Design review of a minibinder against a MaoC-like domain-containing protein

The target is a MaoC-like domain-containing protein from a Chloroflexota bacterium.

Target sequence: MTSEMQRRQAGVWGCPPVFYLPGGWMGSTESRQAAGLRAPALSGGKHMALQPTFEAVKEGDQLPTVTLNCDSQRLVLWAAGSGDYYQIHYDKDFAQATGLPDRITHGALKHAVLGRMLHEWVGEKGRVQRVACQYRGMDMIDKDLIAKGIITAKRTENGQNLVDLEIWTEDPSGQKTTPGTATVALP

Starting binder sequence: MSDKEEFIYLVYEFLANFGGEEYDPESLEAIDRFEEAMDSKNEEEFVSKVKQVMYDSMVKRDYSEEEIEDFMERVDDPLRAYYREFLKE

Predicted starting complex, target first:
């Protein structure tokens, strides 16, 4: 299984290889502290739930999960927004010619779903500082992608209350397809 | 959260995580145009606007006319299905 996946060809259309690079090419290289870019506030949220706080959270706490069904409509729309038009995500014949059973989900989309999980959790007073992941497995089209996270450490750094997490996506069989780490700041 | 808000949020998360320290102006423009297409009055307007965004993007990325035509043929049904399922009122 693993060796067959590693023999898949890189993209033909000038896109970088999207499946696997040492250090998780699709992982975030920087925090959202970068100047000028801020995630839009999630609308429709009735924040009747408590804002998570550094004092209240502990190692081993699990985050609420986030699930996205990666159907063809969402993969096509993701191509439109992201500019990633590589054929393995929309052309079944092309995907099969490269050795895949069918189309697969974009690595960057899986990274974005992990980011969504973190942003929904940290709330208005929290901040996602870093998200990194590796594309260890494929997530097939028309399957649920399930994002999960667990707190691994708490620390104070430069006056910030930081929480480190293990994060990952699972396919419907429970396989961790996109393992990674994250750091957030909590009030 | 609506499907429009979810999609825009996911693309925005992508840009934030892969754009490094600077925005990609073309990606931000494409998101704005795509957001406008999500408010289309009918299916044909939606499909036409989304295809134009993708066309302009693929030309800038040096895709051939044959590659673009093939892509547009393959995405037509998914785009119409998305409109009918999530945008049509």
């Amino acid at each position: 299984m693993t060796s067959e996946m590693q023999r898949r060809q890189a993209g033909v259309w000038g896109c970088p290889p999207v499946f696997y690079l040492p250090g998780g090419w699709m992982g975030s290289t920087e925090s959202r502290q970068a100047a000028g870019l801020r995630a839009p506030a999630l609308s429709g949220g009735k924040h009747m739930a408590l804002q998570p706080t550094f004092e209240a959270v502990k190692e081993g706490d699990q985050l609420p999960t986030v699930t996205l069904n990666c159907d063809s409509q969402r993969l096509v729309l993701w191509a439109a927004g992201s500019g990633d038009y590589y054929q393995i995500h929309y052309d079944k014949d092309f995907a099969q010619a490269t050795g895949l059973p069918d189309r697969i989900t974009h690595g960057a989309l899986k990274h974005a779903v992990l980011g969504r999980m973190l942003h929904e959790w940290v709330g208005e007073k929290g901040r996602v500082q870093r998200v990194a992941c590796q594309y260890r497995g494929m997530d097939m089209i028309d399957k649920d992608l399930i994002a999960k996270g667990i707190i691994t450490a708490k620390r104070t750094e430069n006056g910030q209350n930081l929480v480190d997490l293990e994060i990952w996506t699972e396919d419907p069989s429970g396989q961790k397809t996109t393992p990674g780490t994250a750091t957030v700041a909590l009030p | 959260m609506s499907d429009k808000e979810e999609f825009i949020y996911l693309v925005y998360e992508f840009l934030a995580n892969f754009g490094g320290e600077e925005y990609d102006p073309e990606s931000l423009e494409a998101i704005d145009r795509f957001e406008e297409a999500m408010d289309s009055k009918n299916e044909e307007e939606f499909v036409s606007k989304v295809k134009q965004v993708m066309y302009d993007s693929m030309v800038k990325r040096d895709y051939s006319e044959e590659e673009i035509e093939d892509f547009m043929e393959r995405v037509d049904d998914p785009l119409r299905a998305y409109y009918r399922e999530f945008l049509k009122e």

All structures and binding outcomes described here are computational predictions, and none has been measured.

With the starting design as the baseline, the first mutant carried S57→Y in the binder's third helix, and the calculation disfavored it. The serine had rested against target Y85 and formed a hydrogen bond with it. No reliable pose emerged for the tyrosine mutant, so its contacts were unknown. A large ring may simply not fit where a small hydroxyl side chain had reached Y85.

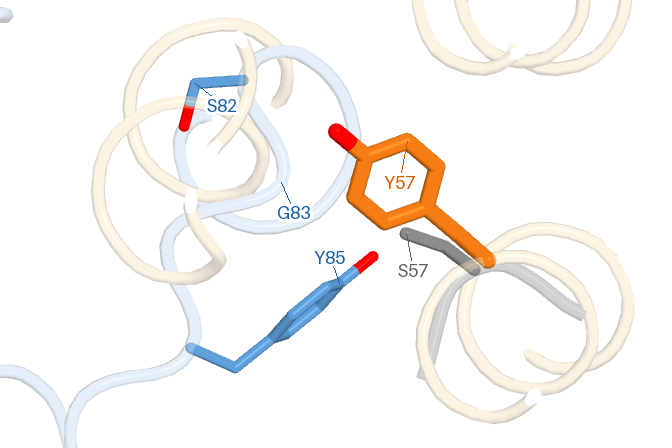
S57→Y overlaid on the earlier pose near target S82, G83 and Y85, with the old side chain in gray, the new one in orange and target residues in blue. Throughout, dashed lines are the polar contacts of just the one model drawn; the text follows the consensus of the predictions, so the two can differ.

L79→F, in the binder's fourth helix, was disfavored as well. The leucine had made a hydrophobic contact with target V76, and the mutant could not be placed with confidence. Phenylalanine is also nonpolar, which suggests that its larger, flatter shape was the difficulty.

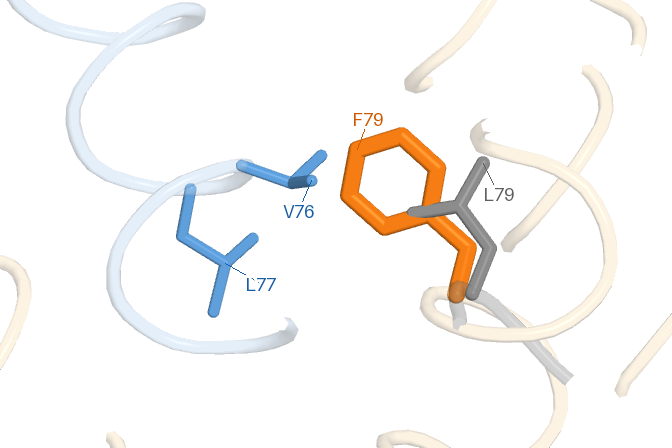
L79→F near target V76 and L77.

The calculation also disfavored F71→W in the same helix. Binder F71 had nestled against target Y85 and Y90, an aromatic patch well suited to a phenyl ring. Tryptophan may have been too bulky for that spot, although the mutant's pose was too uncertain to show a clash.

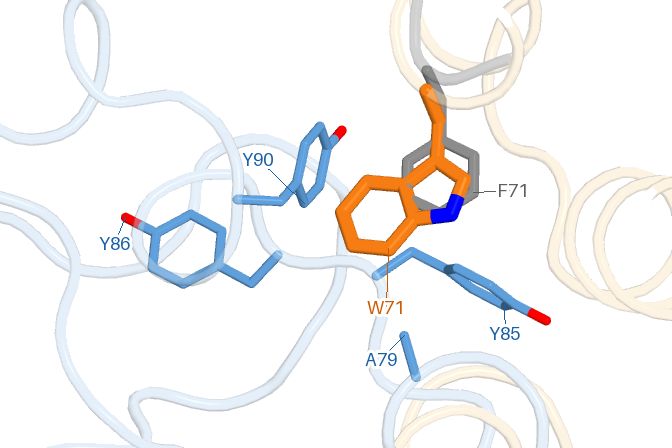
F71→W overlaid on the earlier pose near target Y85, Y86 and Y90.

P78→D, also in the fourth helix, was favored by the calculation. The proline had touched only target V76. Aspartate kept that contact, reached target S72 and Q73, and made a hydrogen bond to S72, which a proline side chain cannot do. Removing a proline may also have eased the helix. The binder settled differently, with its F7 gaining target R74, its E13 leaving A112 and G115, and its F18 leaving A108, so the benefit may not have been purely local. This mutant became the baseline.

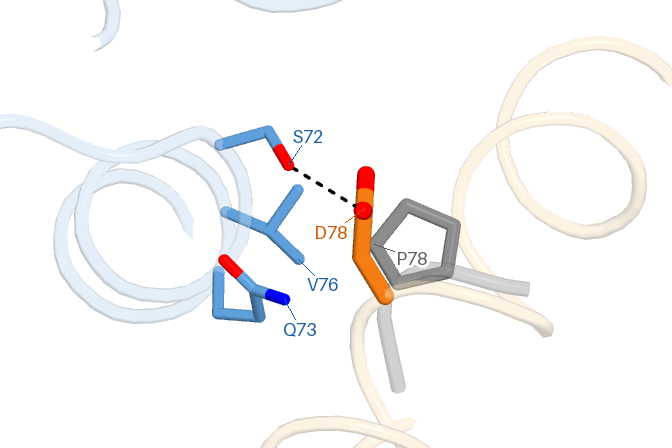
P78→D with target S72, Q73 and V76.

E67→Q, earlier in the fourth helix, was neither favored nor disfavored. The glutamate had formed a salt bridge with target R8. Neutral glutamine found no lasting partner, and binder Y63 lost touch with R8 too. That ion pair apparently added little to predicted binding, as is common for charges exposed to water. The baseline kept E67.

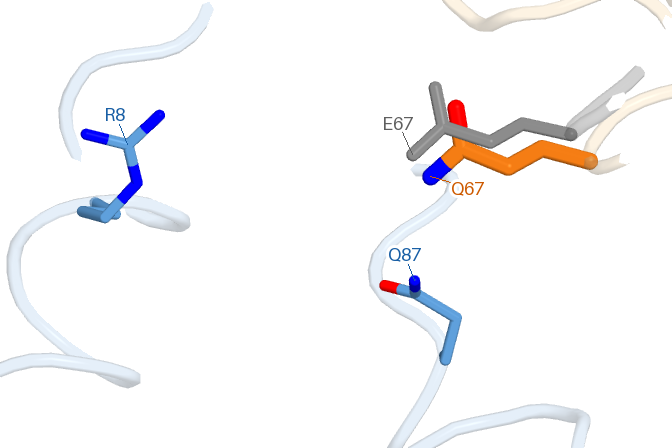
E67→Q near target R8 and Q87.

The calculation strongly disfavored F34→G in the binder's second helix. The phenyl ring had covered target L77 and A80, and without it no dependable complex was predicted. Glycine leaves nothing to cover that nonpolar surface and tends to loosen helices, so both the interface and the binder's fold may have suffered.

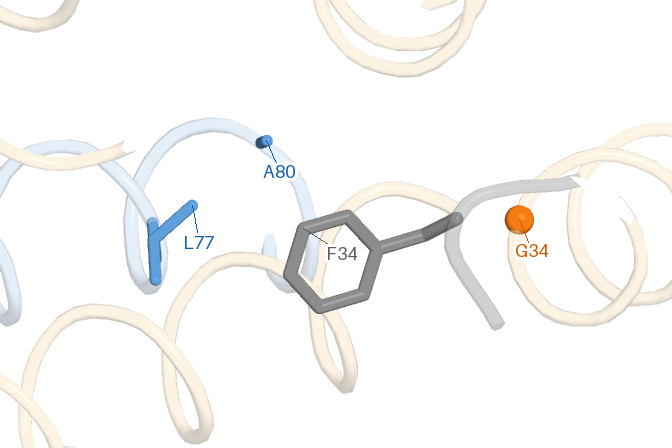
F34→G overlaid on the earlier pose near target L77 and A80.

V11→L, in the binder's first helix, came out favored. Leucine met the same target residues as valine, W78 and G81, but the binder shifted in its site. Binder E13 regained target A112 and G115, and binder N17 formed a hydrogen bond with target H111. Leucine has more reach and suits a helix better than valine, which may have helped seat this helix. The edit joined P78→D in the baseline.

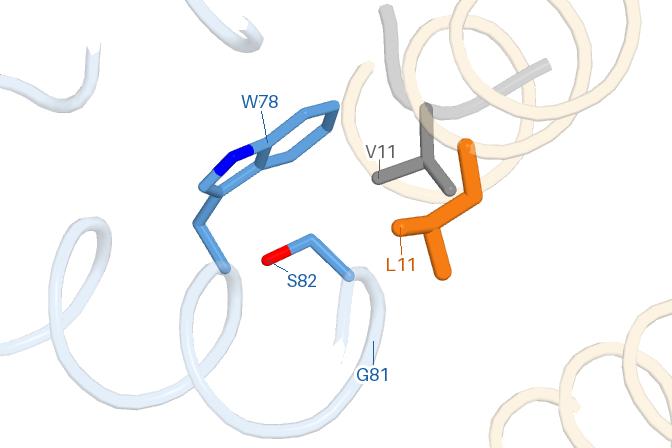
V11→L with target W78, G81 and S82.

Reversing a charge in the first helix with E6→R was heavily disfavored. The glutamate had lain against target R116 and formed a salt bridge with it. The mutant gave no trustworthy pose, but the likely cause was that an attraction had been replaced by a positive charge in a region already holding target R116 and R74.

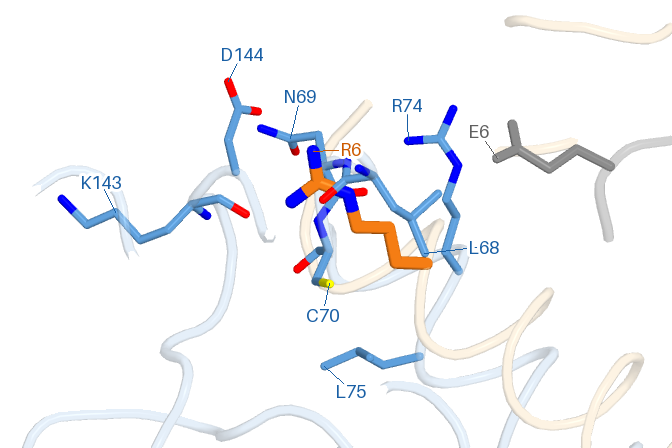
E6→R overlaid on the earlier pose near target L68, R74 and K143.

The mutant carrying Y82→T in the fourth helix was disfavored. Tyrosine had spanned target Q73 and L77, whereas the shorter threonine reached only L77. Elsewhere, binder F18 lost target A108 and binder Y63 lost target Y85. The ring's breadth probably mattered here, since a smaller side chain with a hydroxyl did not replace it.

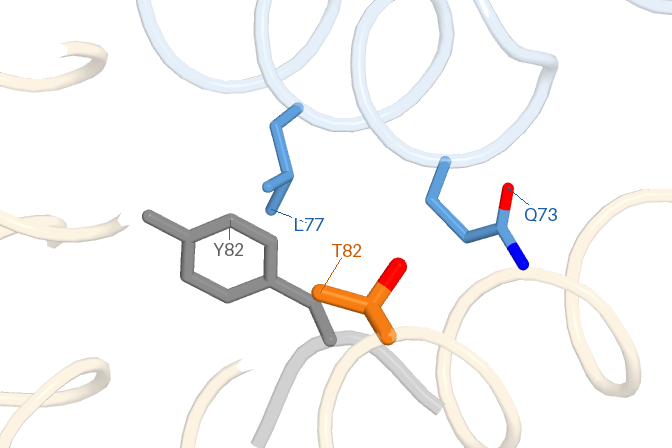
Y82→T with target Q73 and L77.

L28→Q, in the second helix, was strongly favored by the calculation. Leucine had leaned on L37 in a target loop. Glutamine instead lay along target R38 and made a hydrogen bond to its backbone, a natural partner for an amide. The binder's first helix also engaged this loop more fully: E5 bonded to the backbone of target S43, Y9 met P40, and Y12 bonded to Q33. Anchoring the loop plausibly outweighed the contacts lost between binder L11, N17 and F18 and target W78, H111 and A108, respectively. The baseline now held P78→D, V11→L and L28→Q.

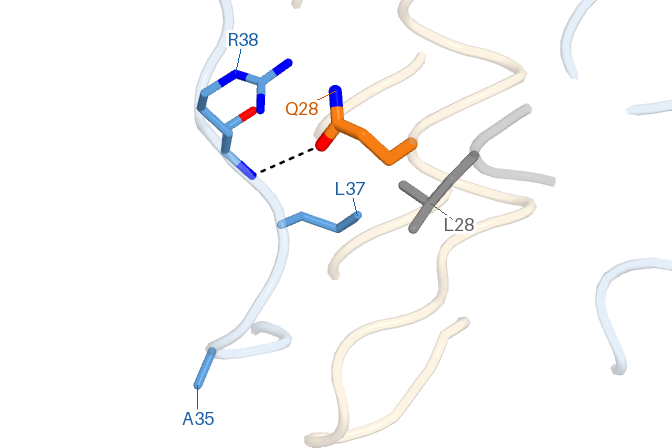
L28→Q with target A35, L37 and R38.

The calculation disfavored R61→K at the end of the third helix. Arginine had rested against target G83 and donated a hydrogen bond to its backbone. Lysine kept the bond but leaned toward target G11. Binder N17 and F18 recovered contacts, while binder E5 and A16 lost their bonds to the backbone of target S43 and A34, and binder E13 left R116. With charge and local bond preserved, the cost may have come from these distant changes or from losing arginine's flat guanidinium group.

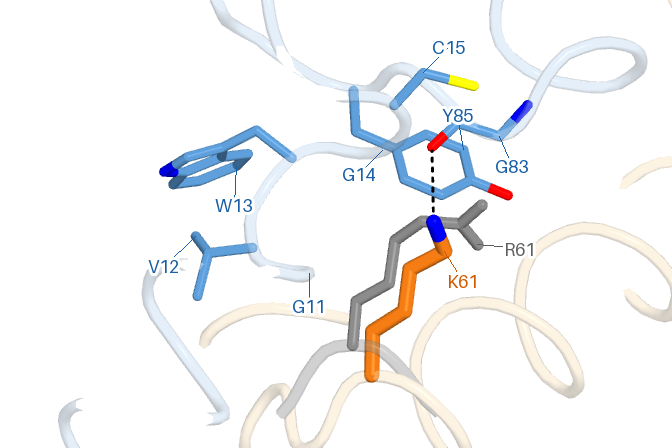
R61→K with target G11, G83 and Y85.

F7→D, in the first helix, was disfavored by a wide margin. The ring had lain across target L77 and W78. Aspartate gave up both and formed a salt bridge with target R74. Binder L11 and F34 picked up W78 and L77, but binder I8 and Y9 lost target P40, and binder E5 lost its bond to S43. An ion pair seemed a poor exchange for a large hydrophobic contact.

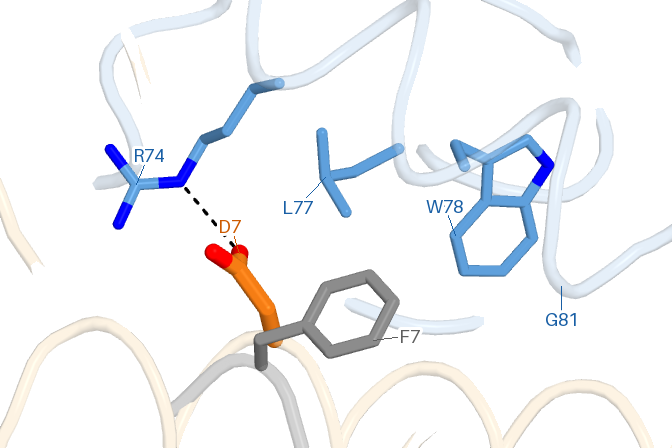
F7→D with target R74, L77 and W78.

The calculation was indifferent to D70→Y in the fourth helix. The aspartate had no consistent target partner in the baseline, and tyrosine added a hydrogen bond to target D91. Binder V75 gained target Y90, while binder R74 lost its close fit against D91 and binder F18 left target C15. The gains and losses may have canceled, and the edit was not kept.

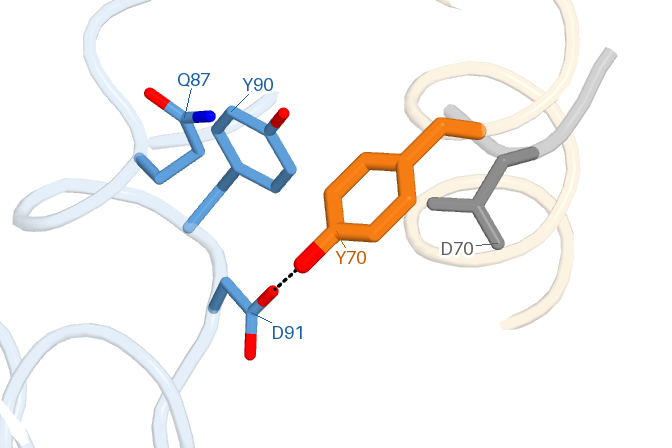
D70→Y with target Q87, Y90 and D91.

R74→K, one turn along that binder helix, left the prediction essentially unchanged. Like arginine, lysine lay against target Y90 and D91 and formed a salt bridge with D91, and only scattered contacts changed elsewhere. Either long, positive side chain appeared to serve, and the baseline retained arginine.

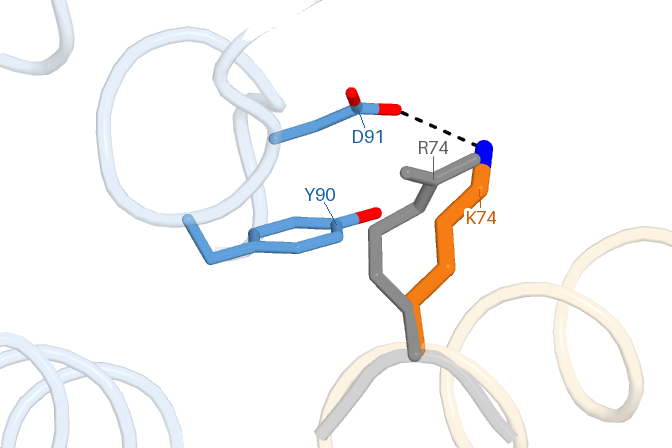
Binder R74→K with target Y90 and D91.

E5→L, near the start of the first helix, was disfavored. Glutamate had accepted a hydrogen bond from the backbone of target S43, while leucine, unable to do so, only grazed target A41. Binder E6 gained a salt bridge with target R74 but fit less closely against R116, and binder Y9 and E85 lost their contacts with target H119 and Q73. This edge of the site seemed to reward a polar group able to reach the loop backbone.

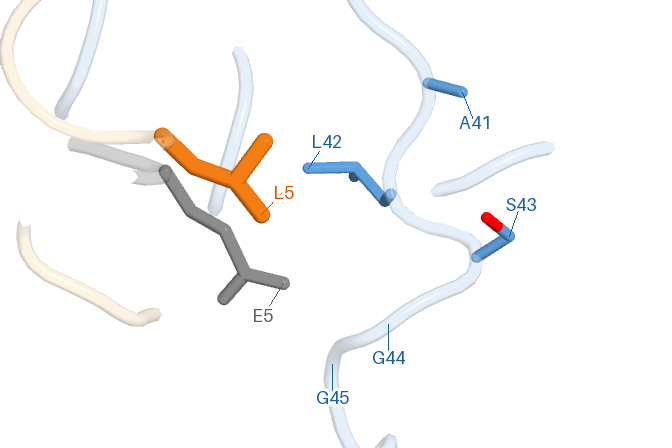
E5→L with target A41, L42 and S43.

F18→T, at the other end of the first helix, was neither helped nor penalized appreciably by the calculation. The ring had touched target C15, T29 and H111, and threonine held none of them. The contacts did not explain why so much could be lost so cheaply, though this ring's partners had often changed between mutants, hinting at a loose fit. F18 stayed in the baseline.

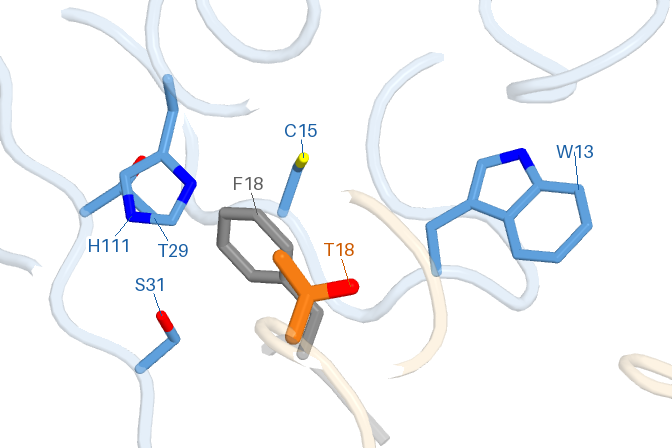
F18→T near target C15, T29 and H111.

F34→Q, in the second helix, was strongly disfavored. In this baseline the ring sat over target A80 and G81, and glutamine made no persistent contact. The binder moved, gaining a contact between its F7 and target R74 but losing those of its E5, I8 and Y9 with target S43 and P40. Glutamine is comfortable in helices, so the result shared with glycine pointed to the missing hydrophobic ring more than to helix flexibility.

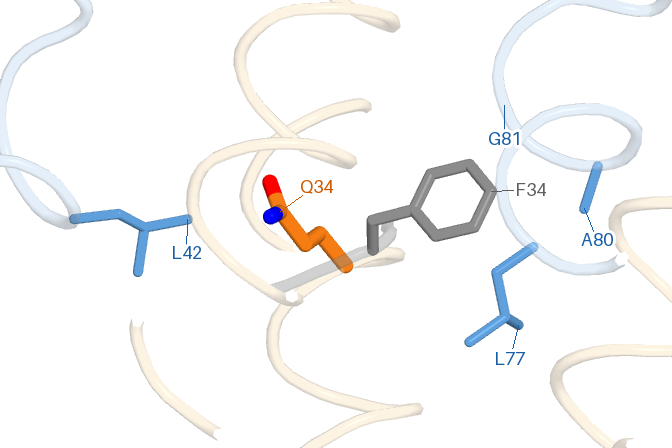
F34→Q near target L77, A80 and G81.

The calculation came down heavily against M54→Y in the third helix. Methionine had fitted against target A80 and Y85. Tyrosine kept both, added target V76 and formed a hydrogen bond to its backbone. Binder N17 also gained a bond to target S31, while binder F86 lost target R74. These contacts did not account for so large a penalty, although a rigid ring may have crowded a space that flexible methionine filled easily.

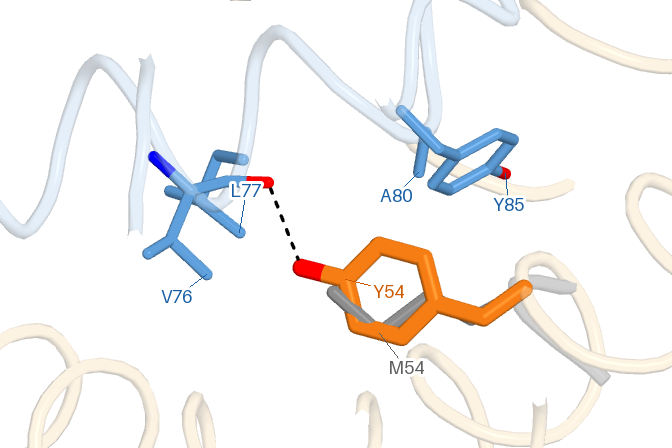
M54→Y with target V76, A80 and Y85.

The best design overall combined V11→L, L28→Q and P78→D. The calculation strongly favored it over the start, and its interface was predicted with confidence.

Final binder sequence: MSDKEEFIYLLYEFLANFGGEEYDPESQEAIDRFEEAMDSKNEEEFVSKVKQVMYDSMVKRDYSEEEIEDFMERVDDDLRAYYREFLKE

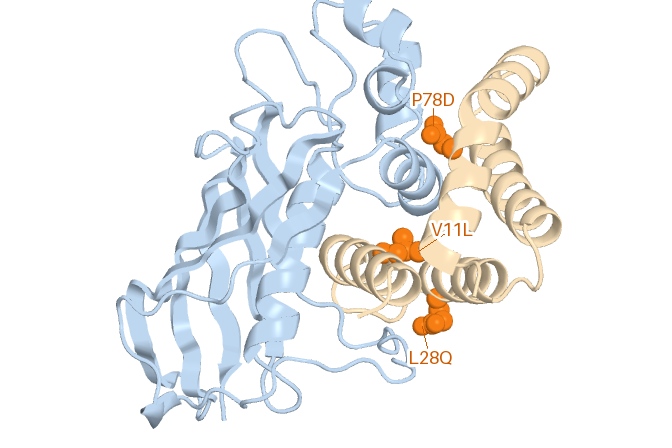
The final complex, with the target in pale blue, the binder in pale orange and the side chains changed by V11→L, L28→Q and P78→D as orange spheres.

For this target, the predictions favor hydrophobic cover on the helix running from V76 to G81. That means keeping the binder's rings at F7, F34 and Y82, with leucine at 11 and 79 and methionine at 54. Around target Y85 and Y90, they favor the existing fit of binder S57 and F71. Binder L10, Y12, E13 and F14 also made broad contacts, but were never varied.

Around this core, the predictions favor polar side chains with specific partners: binder Q28 and E5 for the backbone of target R38 and S43, D78 for target S72, R61 for the backbone of G83, and an acidic residue at binder position 6 for target R116. Binder positions 18, 67 and 70 tolerated the edits tried, and position 74 accepted either arginine or lysine. The predictions argue against polar replacements at binder 7 or 34, glycine at 34, positive charge at 6, and larger aromatic side chains at 54, 57, 71 or 79, even where the edit adds a new bond.